Mutating a nanobody against a Marinobacter YqcC-like protein

The target is a YqcC-like domain-containing protein from Marinobacter.

Target sequence: MRDGHDTLGHTYQVADRLLAIEIQLRQMNCWQSEPLAAEKYLSREPFCLDTMSFEQWLQFVLLARLKQLVEDDQPLPMVSGVAPMAEEHYRSGSGPGQALIRELAALDELLGAKPG

Starting nanobody, numbered sequentially along the chain: EVQLVESGGGVVQPGRSLRLSCAASGFTFSKSDMSWVRQAPGKGLEWIGDITPGGVTFYNPSLKSLVTISRDDSTNTLYLQMNSLRAEDTAIYYCAKLDWSRGGAPDLWGKGTLVTVSS

The predicted pose of the binder on its target:
């Protein structure tokens, strides 16, 4: 059973998080204007780490898909584990990834199960 | 048993069309993101496209005009329609179930079905 008001509010919250994530990627100089080659999407590993960088996966897979689903008013998938992946990715570097990690944690909360 | 079984492959003449099927069992197909991937002889895997539970499709840009992915949730079946087949479309075609908790990576693959485009 669908609750239209809660569903729309949830979708708007997701859209806000997607924008915030894009802003962080741009501020980190990680937003790419050129499209990826199609073979980059042929990952056999989680988060496409064998074919693209984590930032490329965020831009061209996660954000692209979620933005399309939001624009088309489609059900959003259960997505989880993105913030932990970002924490691992930026573990050896301090500073520049922390704002992105916070935004990804907010997205994980909206779309996924709590960390157990 | 959780599985994906592709069918509909075979020998087909250039310029013809072919529809492949992927029968799913053992999981909730209607809530799953699904994918088609192919591998030509001597080459790596090539992504064809994905389809969401809501029917939204995403395609490899080089194949977009030649293929259509669809699903029928009432029969738990994923489809790949291919048109204007060429010799370079000869490949093993795989369907896969995607898992967004793993960043959209496949967590279940079929055994594949061979399509040979030959005159």
């Amino acid at each position: 059973m669908r609750d239209g008001h809660d569903t729309l509010g949830h979708t708007y919250q997701v859209a806000d998080r997607l924008l915030a994530i894009e802003i962080q990627l741009r501020q980190m100089n990680c937003w790419q204007s050129e499209p990826l080659a199609a073979e980059k999407y042929l990952s056999r590993e989680p988060f496409c780490l064998d074919t693209m960088s984590f930032e490329q996966w965020l831009q061209f897979v996660l954000l692209a898909r979620l933005k399309q689903l939001v624009e088309d008013d489609q059900p959003l998938p259960m997505v989880s584990g993105v913030a932990p992946m970002a924490e691992e990715h930026y573990r050896s570097g301090s500073g520049p990834g922390q704002a992105l990690i916070r935004e990804l944690a907010a997205l994980d909360e909206l779309l996924g199960a709590k960390p157990g | 048993e959780v599985q994906l079984v592709e069918s509909g492959g075979g020998v087909v003449q250039p310029g013809r069309s072919l529809r492949l099927s992927c029968a799913a069992s053992g999981f909730t197909f209607s809530k799953s993101d699904m994918s088609w991937v192919r591998q030509a002889p001597g080459k790596g895997l090539e992504w064809i496209g994905d389809i969401t539970p809501g029917g939204v499709t995403f395609y490899n840009p080089s194949l977009k005009s030649l293929v259509t992915i669809s699903r029928d949730d009432s029969t738990n079946t994923l489809y790949l329609q291919m048109n204007s087949l060429r010799a370079e479309d000869t490949a093993i075609y795989y369907c896969a179930k995607l898992d967004w908790s793993r960043g959209g990576a496949p967590d279940l693959w079929g055994k594949g079905t061979l399509v040979t485009v030959s005159s």

All structures and binding outcomes here are predicted by a model rather than measured.

What happens when the starting nanobody, our first template, takes tyrosine in place of Trp100 and histidine in place of Ala105, both in its CDR3 loop? Computed binding goes down sharply. Trp100 lies against the target's Val61, Arg65, Pro77 and Val79, while Ala105 grazes target Glu45 and Pro46. A smaller, more polar ring may cover that largely hydrophobic patch poorly, but the variant cannot be placed reliably, and either mutation could be responsible.

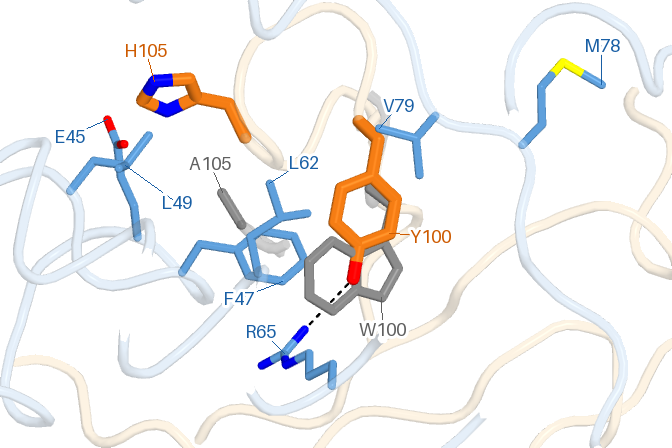
Tyrosine in place of Trp100 and histidine in place of Ala105, old side chains gray and new orange, with target residues including Glu45, Arg65 and Val79 in blue. Here and below, any dashes link polar atoms that lie close in one sampled model; the text goes by what most predictions agree on, which may be fewer bonds.

What about threonine in place of Asp50, in CDR2, with glutamate in place of Ala105? Predicted affinity decreases greatly. Asp50 forms a salt bridge with target Arg65, which neutral threonine cannot reproduce, and the glutamate might be repelled by target Glu45. No dependable complex emerges to confirm either idea.

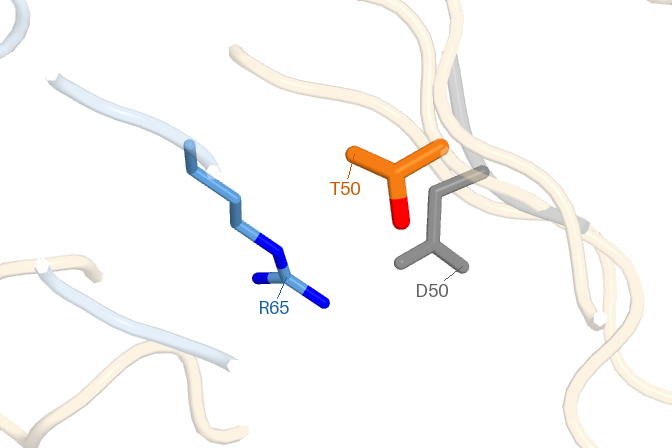
Threonine in place of Asp50, with target Arg65.

How does CDR3 respond to alanine in place of Ser101 and proline in place of Gly104? Computed binding goes far down. Ser101 only brushes the target's Phe47, Met78 and Ser80, and Gly104 has no lasting partner, so contacts explain little. Proline may restrict the loop's shape, though the variant's position is uncertain.

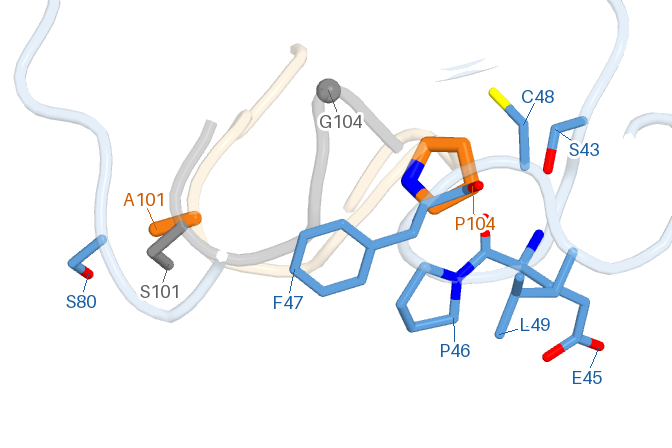
Alanine in place of Ser101 and proline in place of Gly104, overlaid on the template's pose, with target Pro46, Phe47 and Ser80.

Suppose CDR2 receives tyrosine in place of Asp50 and methionine in place of Val56: what follows? A large decrease in predicted affinity, and no reliable docking. The charge that pairs with target Arg65 is gone again, and a longer side chain must fit where compact Val56 meets target Leu69 and Gln74.

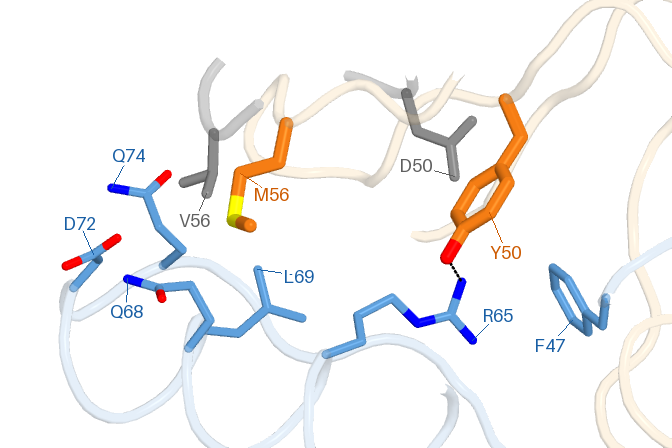
Tyrosine in place of Asp50 and methionine in place of Val56, with target Arg65, Leu69 and Gln74.

Which way does it go with glutamate in place of Thr52, in CDR2, and aspartate in place of Ser101? Computed binding goes down steeply. The original residues lightly touch hydrophobic parts of the target, Thr52 at Leu69 and Ser101 at Phase47 and Met78. Charges may be costly to bury there, although the new contacts are unresolved.

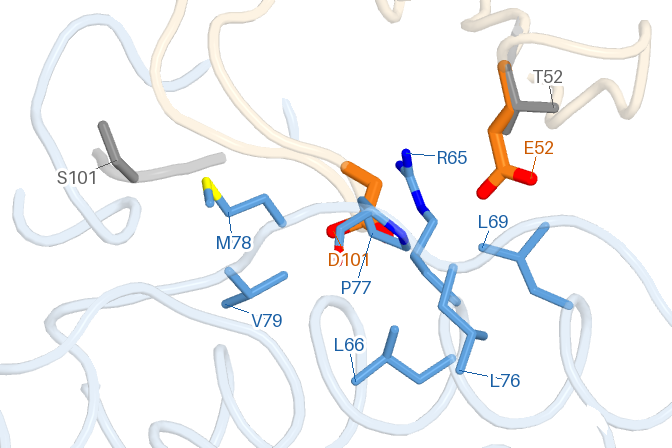
Glutamate in place of Thr52 and aspartate in place of Ser101, overlaid on the template's pose, with target Arg65, Leu69 and Met78.

What comes of leucine in place of Phe58, in CDR2, and lysine in place of Arg102, in CDR3? Predicted affinity decreases sharply. Phe58 rests against target Arg65 and Gln68, while Arg102 leans on target Pro46 and shares a backbone hydrogen bond with target Phe47. Keeping one position hydrophobic and the other positive is apparently not enough, since the model loses confidence in the complex.

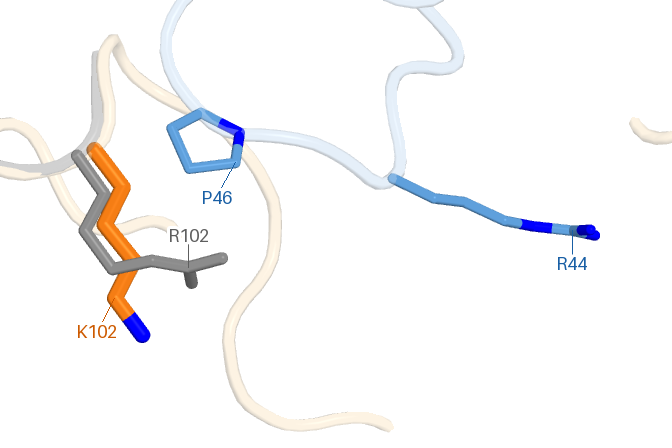
Lysine in place of Arg102, with target Arg44 and Pro46.

And arginine in place of Trp100, with phenylalanine in place of Arg102? This round sends computed binding far down, with no trustworthy placement. Arginine would bring positive charge to the tryptophan's hydrophobic patch, beside target Arg65, and a rigid phenyl ring may fit differently against target Pro46.

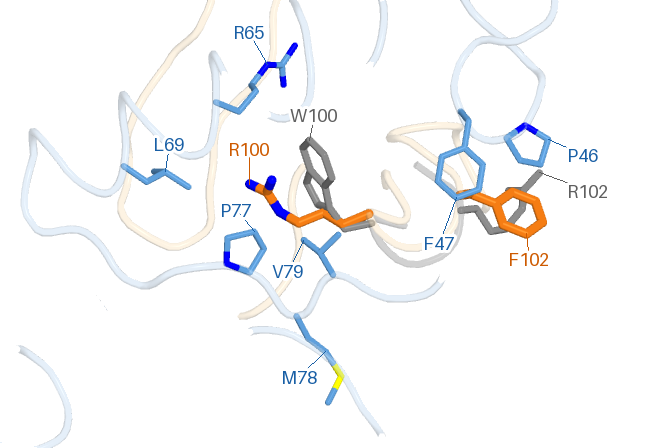
Arginine in place of Trp100 and phenylalanine in place of Arg102, overlaid on the template's pose, with target Pro46, Arg65 and Val79.

What if phenylalanine in place of Arg102 comes with lysine in place of Val56? Predicted affinity decreases. The contacts with target Pro46 and Leu69 are both at stake, and the new arrangement is uncertain. The loss is milder than in the previous round, consistent with Trp100 mattering, though position 56 differs too.

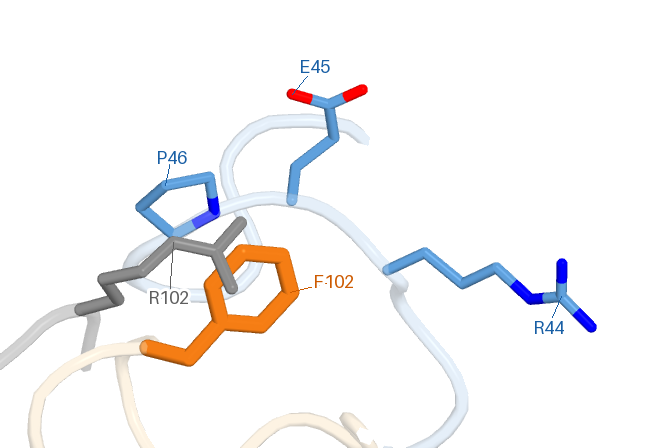
Phenylalanine in place of Arg102, with target Arg44, Glu45 and Pro46.

How do tyrosine in place of Phe58 and alanine in place of Gly103, in CDR3, fare? Computed binding goes down a long way. The backbone of Gly103 hydrogen bonds to target Trp57, an approach that even a methyl group might obstruct. Without a credible complex, the added hydroxyl near target Arg65 and Gln68 is also a suspect.

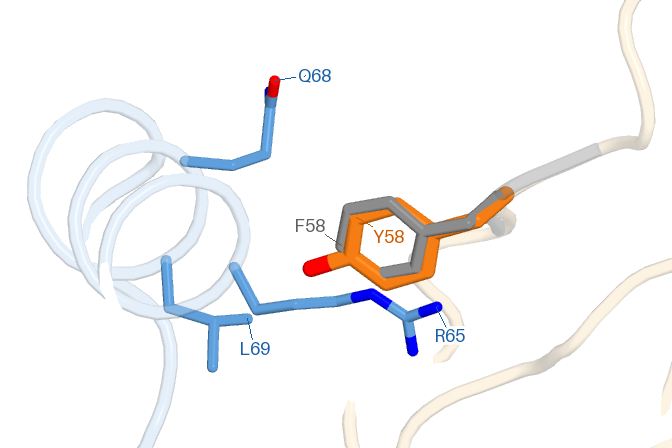
Tyrosine in place of Phe58, overlaid on the template's pose, with target Arg65, Gln68 and Leu69.

What would you expect from leucine in place of Thr52 and tyrosine in place of Ser101? The result is a steep decrease in predicted affinity. Larger side chains could in principle build on the light contacts with target Leu69 and Met78, but the nanobody finds no settled position. Perhaps one site or both lack the room.

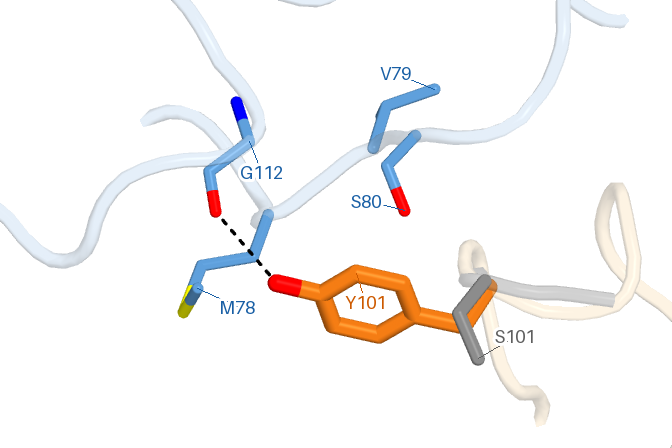
Tyrosine in place of Ser101, with target Met78, Val79 and Ser80.

Where do lysine in place of Phe58 and tyrosine in place of Trp100 lead? Computed binding goes down, and the bound geometry is unclear. Both original rings lie against target Arg65. Lysine sets a like charge near it and tyrosine offers less surface, so either could loosen that packing.

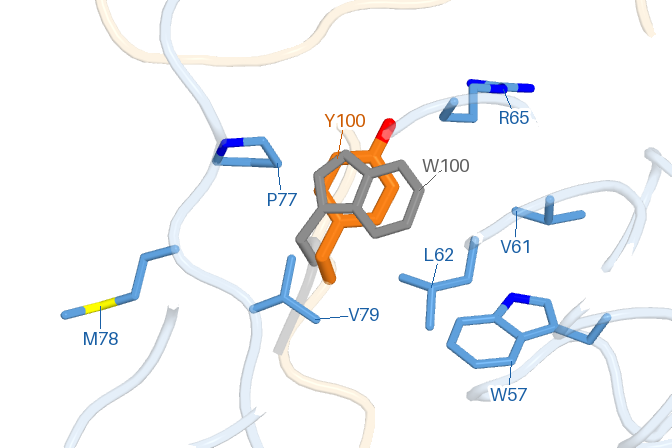
Tyrosine in place of Trp100, overlaid on the template's pose, with target Val61, Arg65, Pro77 and Val79.

What is the effect of aspartate in place of Val56 and tyrosine in place of Gly103? Predicted affinity decreases. A carboxylate seems a poor neighbor for target Leu69, and a ring may crowd the backbone bond to target Trp57. Both are inferences from the template, since the variant has no clear placement.

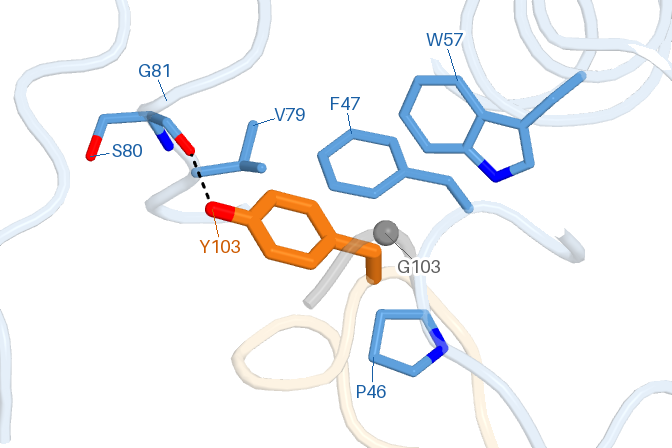
Tyrosine in place of Gly103, with target Phe47, Trp57 and Val79.

How about methionine in place of Arg102 and leucine in place of Ala105? Computed binding goes down. Both positions border target Pro46, yet making them more hydrophobic yields no convincing complex. The contacts leave the reason open.

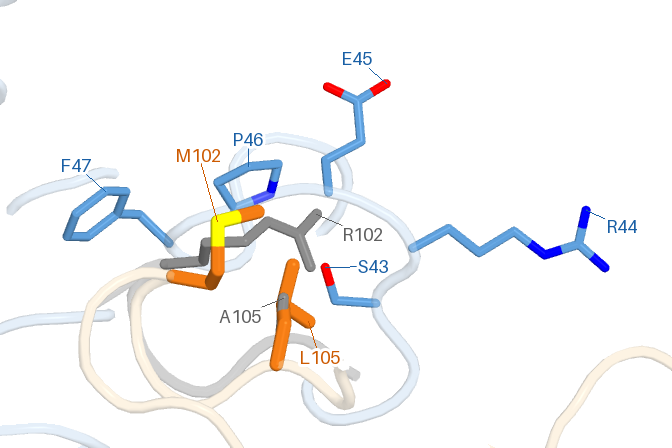
Methionine in place of Arg102 and leucine in place of Ala105, with target Glu45, Pro46 and Phe47.

What follows from threonine in place of Val56 and asparagine in place of Gly104? Predicted affinity increases greatly, and both mutations enter the template. Threonine, branched like valine, keeps the contact with target Leu69 but no longer presses on target Gln74. Asn104 lightly touches target Val61 and Arg65, and the nanobody's Trp100 now also reaches target Leu62. Asparagine may help seat CDR3, and threonine may suit a partly exposed edge, but neither can be credited alone.

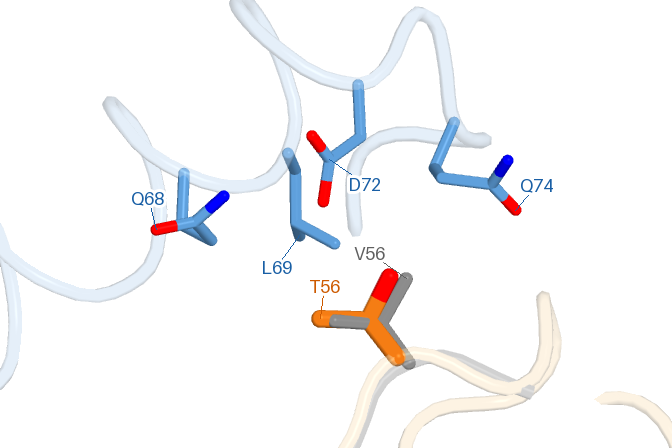
Threonine in place of Val56, with target Leu69, Asp72 and Gln74.

How does this template take threonine in place of Phe58 and valine in place of Gly103? Computed binding goes down heavily, leaving no dependable structure. The ring against target Arg65 and Gln68 is removed, and a branched side chain arrives where the backbone approaches target Trp57. Either could disturb the fit.

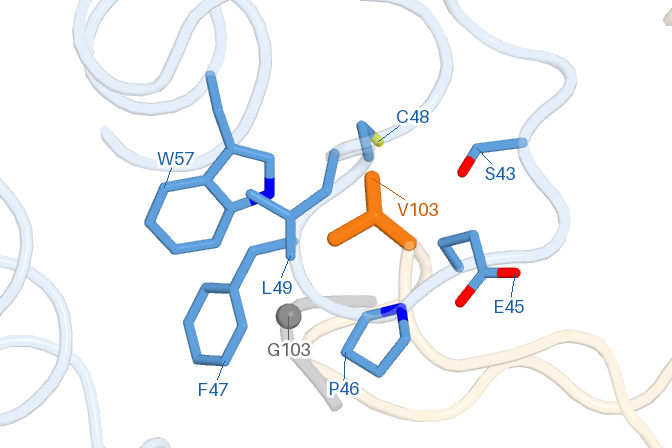
Valine in place of Gly103, overlaid on the template's pose, with target Pro46, Phe47 and Trp57.

What do alanine in place of Ser101 and arginine in place of Pro106 do in CDR3? Computed binding goes up, and this variant becomes the template. Where proline only skims target Ser43, Arg106 hydrogen bonds to the backbone of target Tyr41 and lies along target Leu42, a plausible job for a long side chain tipped with hydrogen bond donors. Ala101 makes a backbone hydrogen bond to target Ser80.

The neighbors shift too. The nanobody's Asp50 adds packing against target Arg65, and its Trp100 gains target Trp57. The backbone bond to target Phe47 passes from Arg102 to Gly103, and Arg102 lets go of target Pro46. Alanine at 101 also appears in the earlier loss with proline at 104, so the accompanying changes seem to matter.

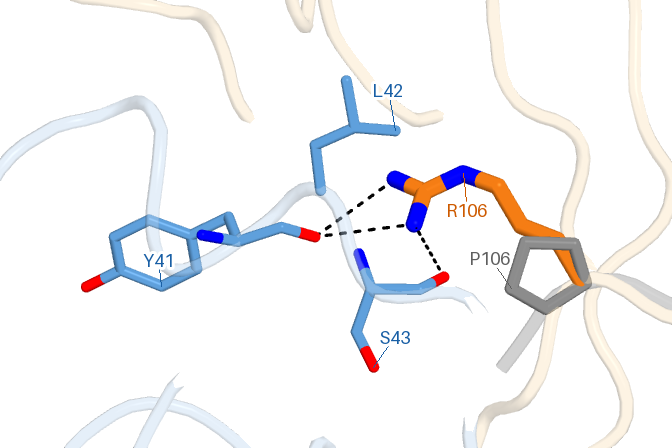
Arginine in place of Pro106, with target Tyr41, Leu42 and Ser43.

What happens with serine in place of Ala101 and alanine in place of Arg106? Predicted affinity decreases, so the template stays. Ala106 loses the hold on target Tyr41 and Leu42, merely grazing Ser43, and Ser101 only brushes target Phe47 and Ser80. Arg102 recovers its earlier contacts as Gly103 loses target Phe47, Trp100 loses target Trp57, and framework Leu45 loses target Leu42. Alanine is probably too short to do arginine's work, though this round does not separate the mutations.

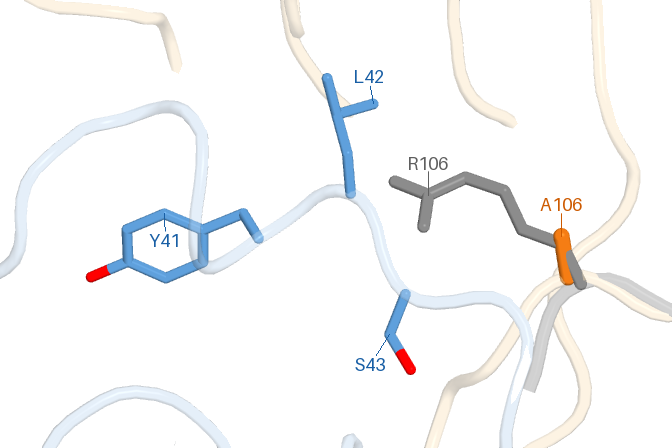
Alanine in place of Arg106, with target Tyr41, Leu42 and Ser43.

And glutamate in place of Asp50, with aspartate in place of Asn104? Computed binding goes far down, and the model cannot settle on a complex. Glutamate keeps the charge, but its extra length may misalign the salt bridge to target Arg65. Aspartate keeps the shape, but puts a charge where Asn104 now rests against target Val61.

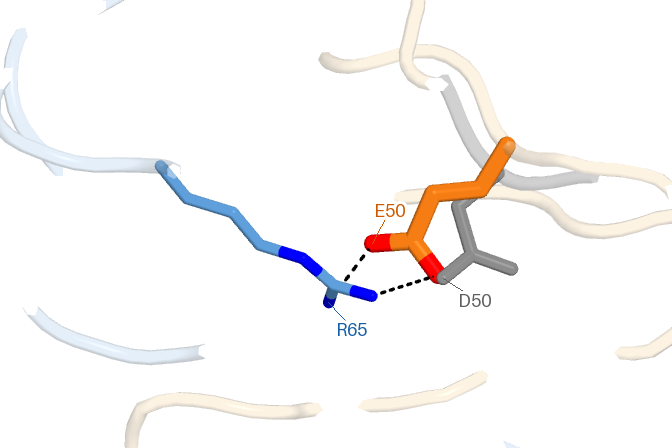
Glutamate in place of Asp50, with target Arg65.

What comes of tyrosine in place of Ser32, in CDR1, and serine in place of Ala101? Predicted affinity increases, and both mutations are kept. Ser101 trades the bond to target Ser80 for one between its backbone and that of target Met78, while framework Trp109 gains contact with target Arg44. Position 32 has no lasting target contact before or after, so contacts do not explain any part it plays. Serine's return here suggests that its earlier setback beside Ala106 owes more to losing arginine.

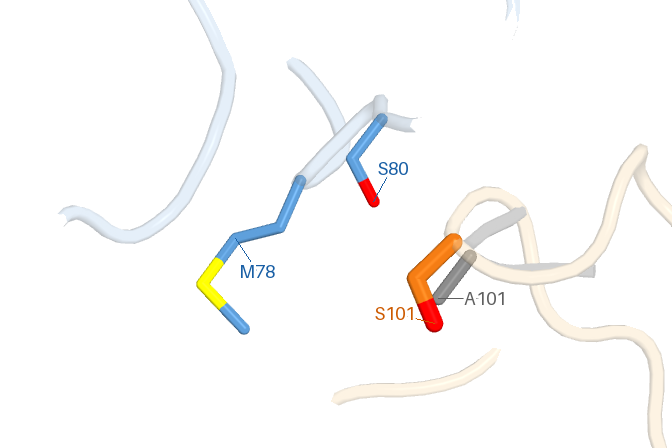
Serine in place of Ala101, with target Met78 and Ser80.

This design is the best overall, with predicted affinity far above the start and a confidently modelled interface. It carries tyrosine in place of Ser32, threonine in place of Val56, asparagine in place of Gly104 and arginine in place of Pro106.

Final sequence: EVQLVESGGGVVQPGRSLRLSCAASGFTFSKYDMSWVRQAPGKGLEWIGDITPGGTTFYNPSLKSLVTISRDDSTNTLYLQMNSLRAEDTAIYYCAKLDWSRGNARDLWGKGTLVTVSS

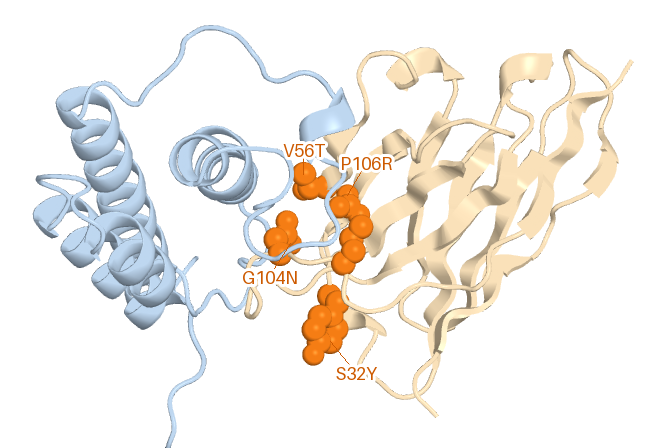
The final complex, target pale blue and nanobody pale orange, with side chains that differ from the start as orange spheres.

So what does this target want? The predictions favor tryptophan at nanobody position 100, spanning the target's Trp57, Val61, Leu62, Arg65, Pro77 and Val79. In CDR2 they favor the short acid Asp50 paired with target Arg65, the Phe58 ring against target Arg65 and Gln68, and compact threonines at 52 and 56 beside target Leu69.

In CDR3 they favor small residues, with Ser101 and Gly103 bonding backbone to backbone with target Met78 and Phe47, and Ala105 against target Pro46. They also favor neutral asparagine at 104 and a long arginine at 106 that reaches the backbone of target Tyr41 and Ser43. The framework takes part as well: Val37, Leu45 and Trp47 gather around target Leu42, Asn60 meets target Ala38, and Trp109 meets target Arg44.

The predictions disfavor replacing Asp50, Phe58, Trp100, Arg102 or Gly103, adding bulk or negative charge at 52, 101 or 105, a long or charged residue at 56, and proline or aspartate at 104. Because every round changes two residues, each preference for a single position remains an inference.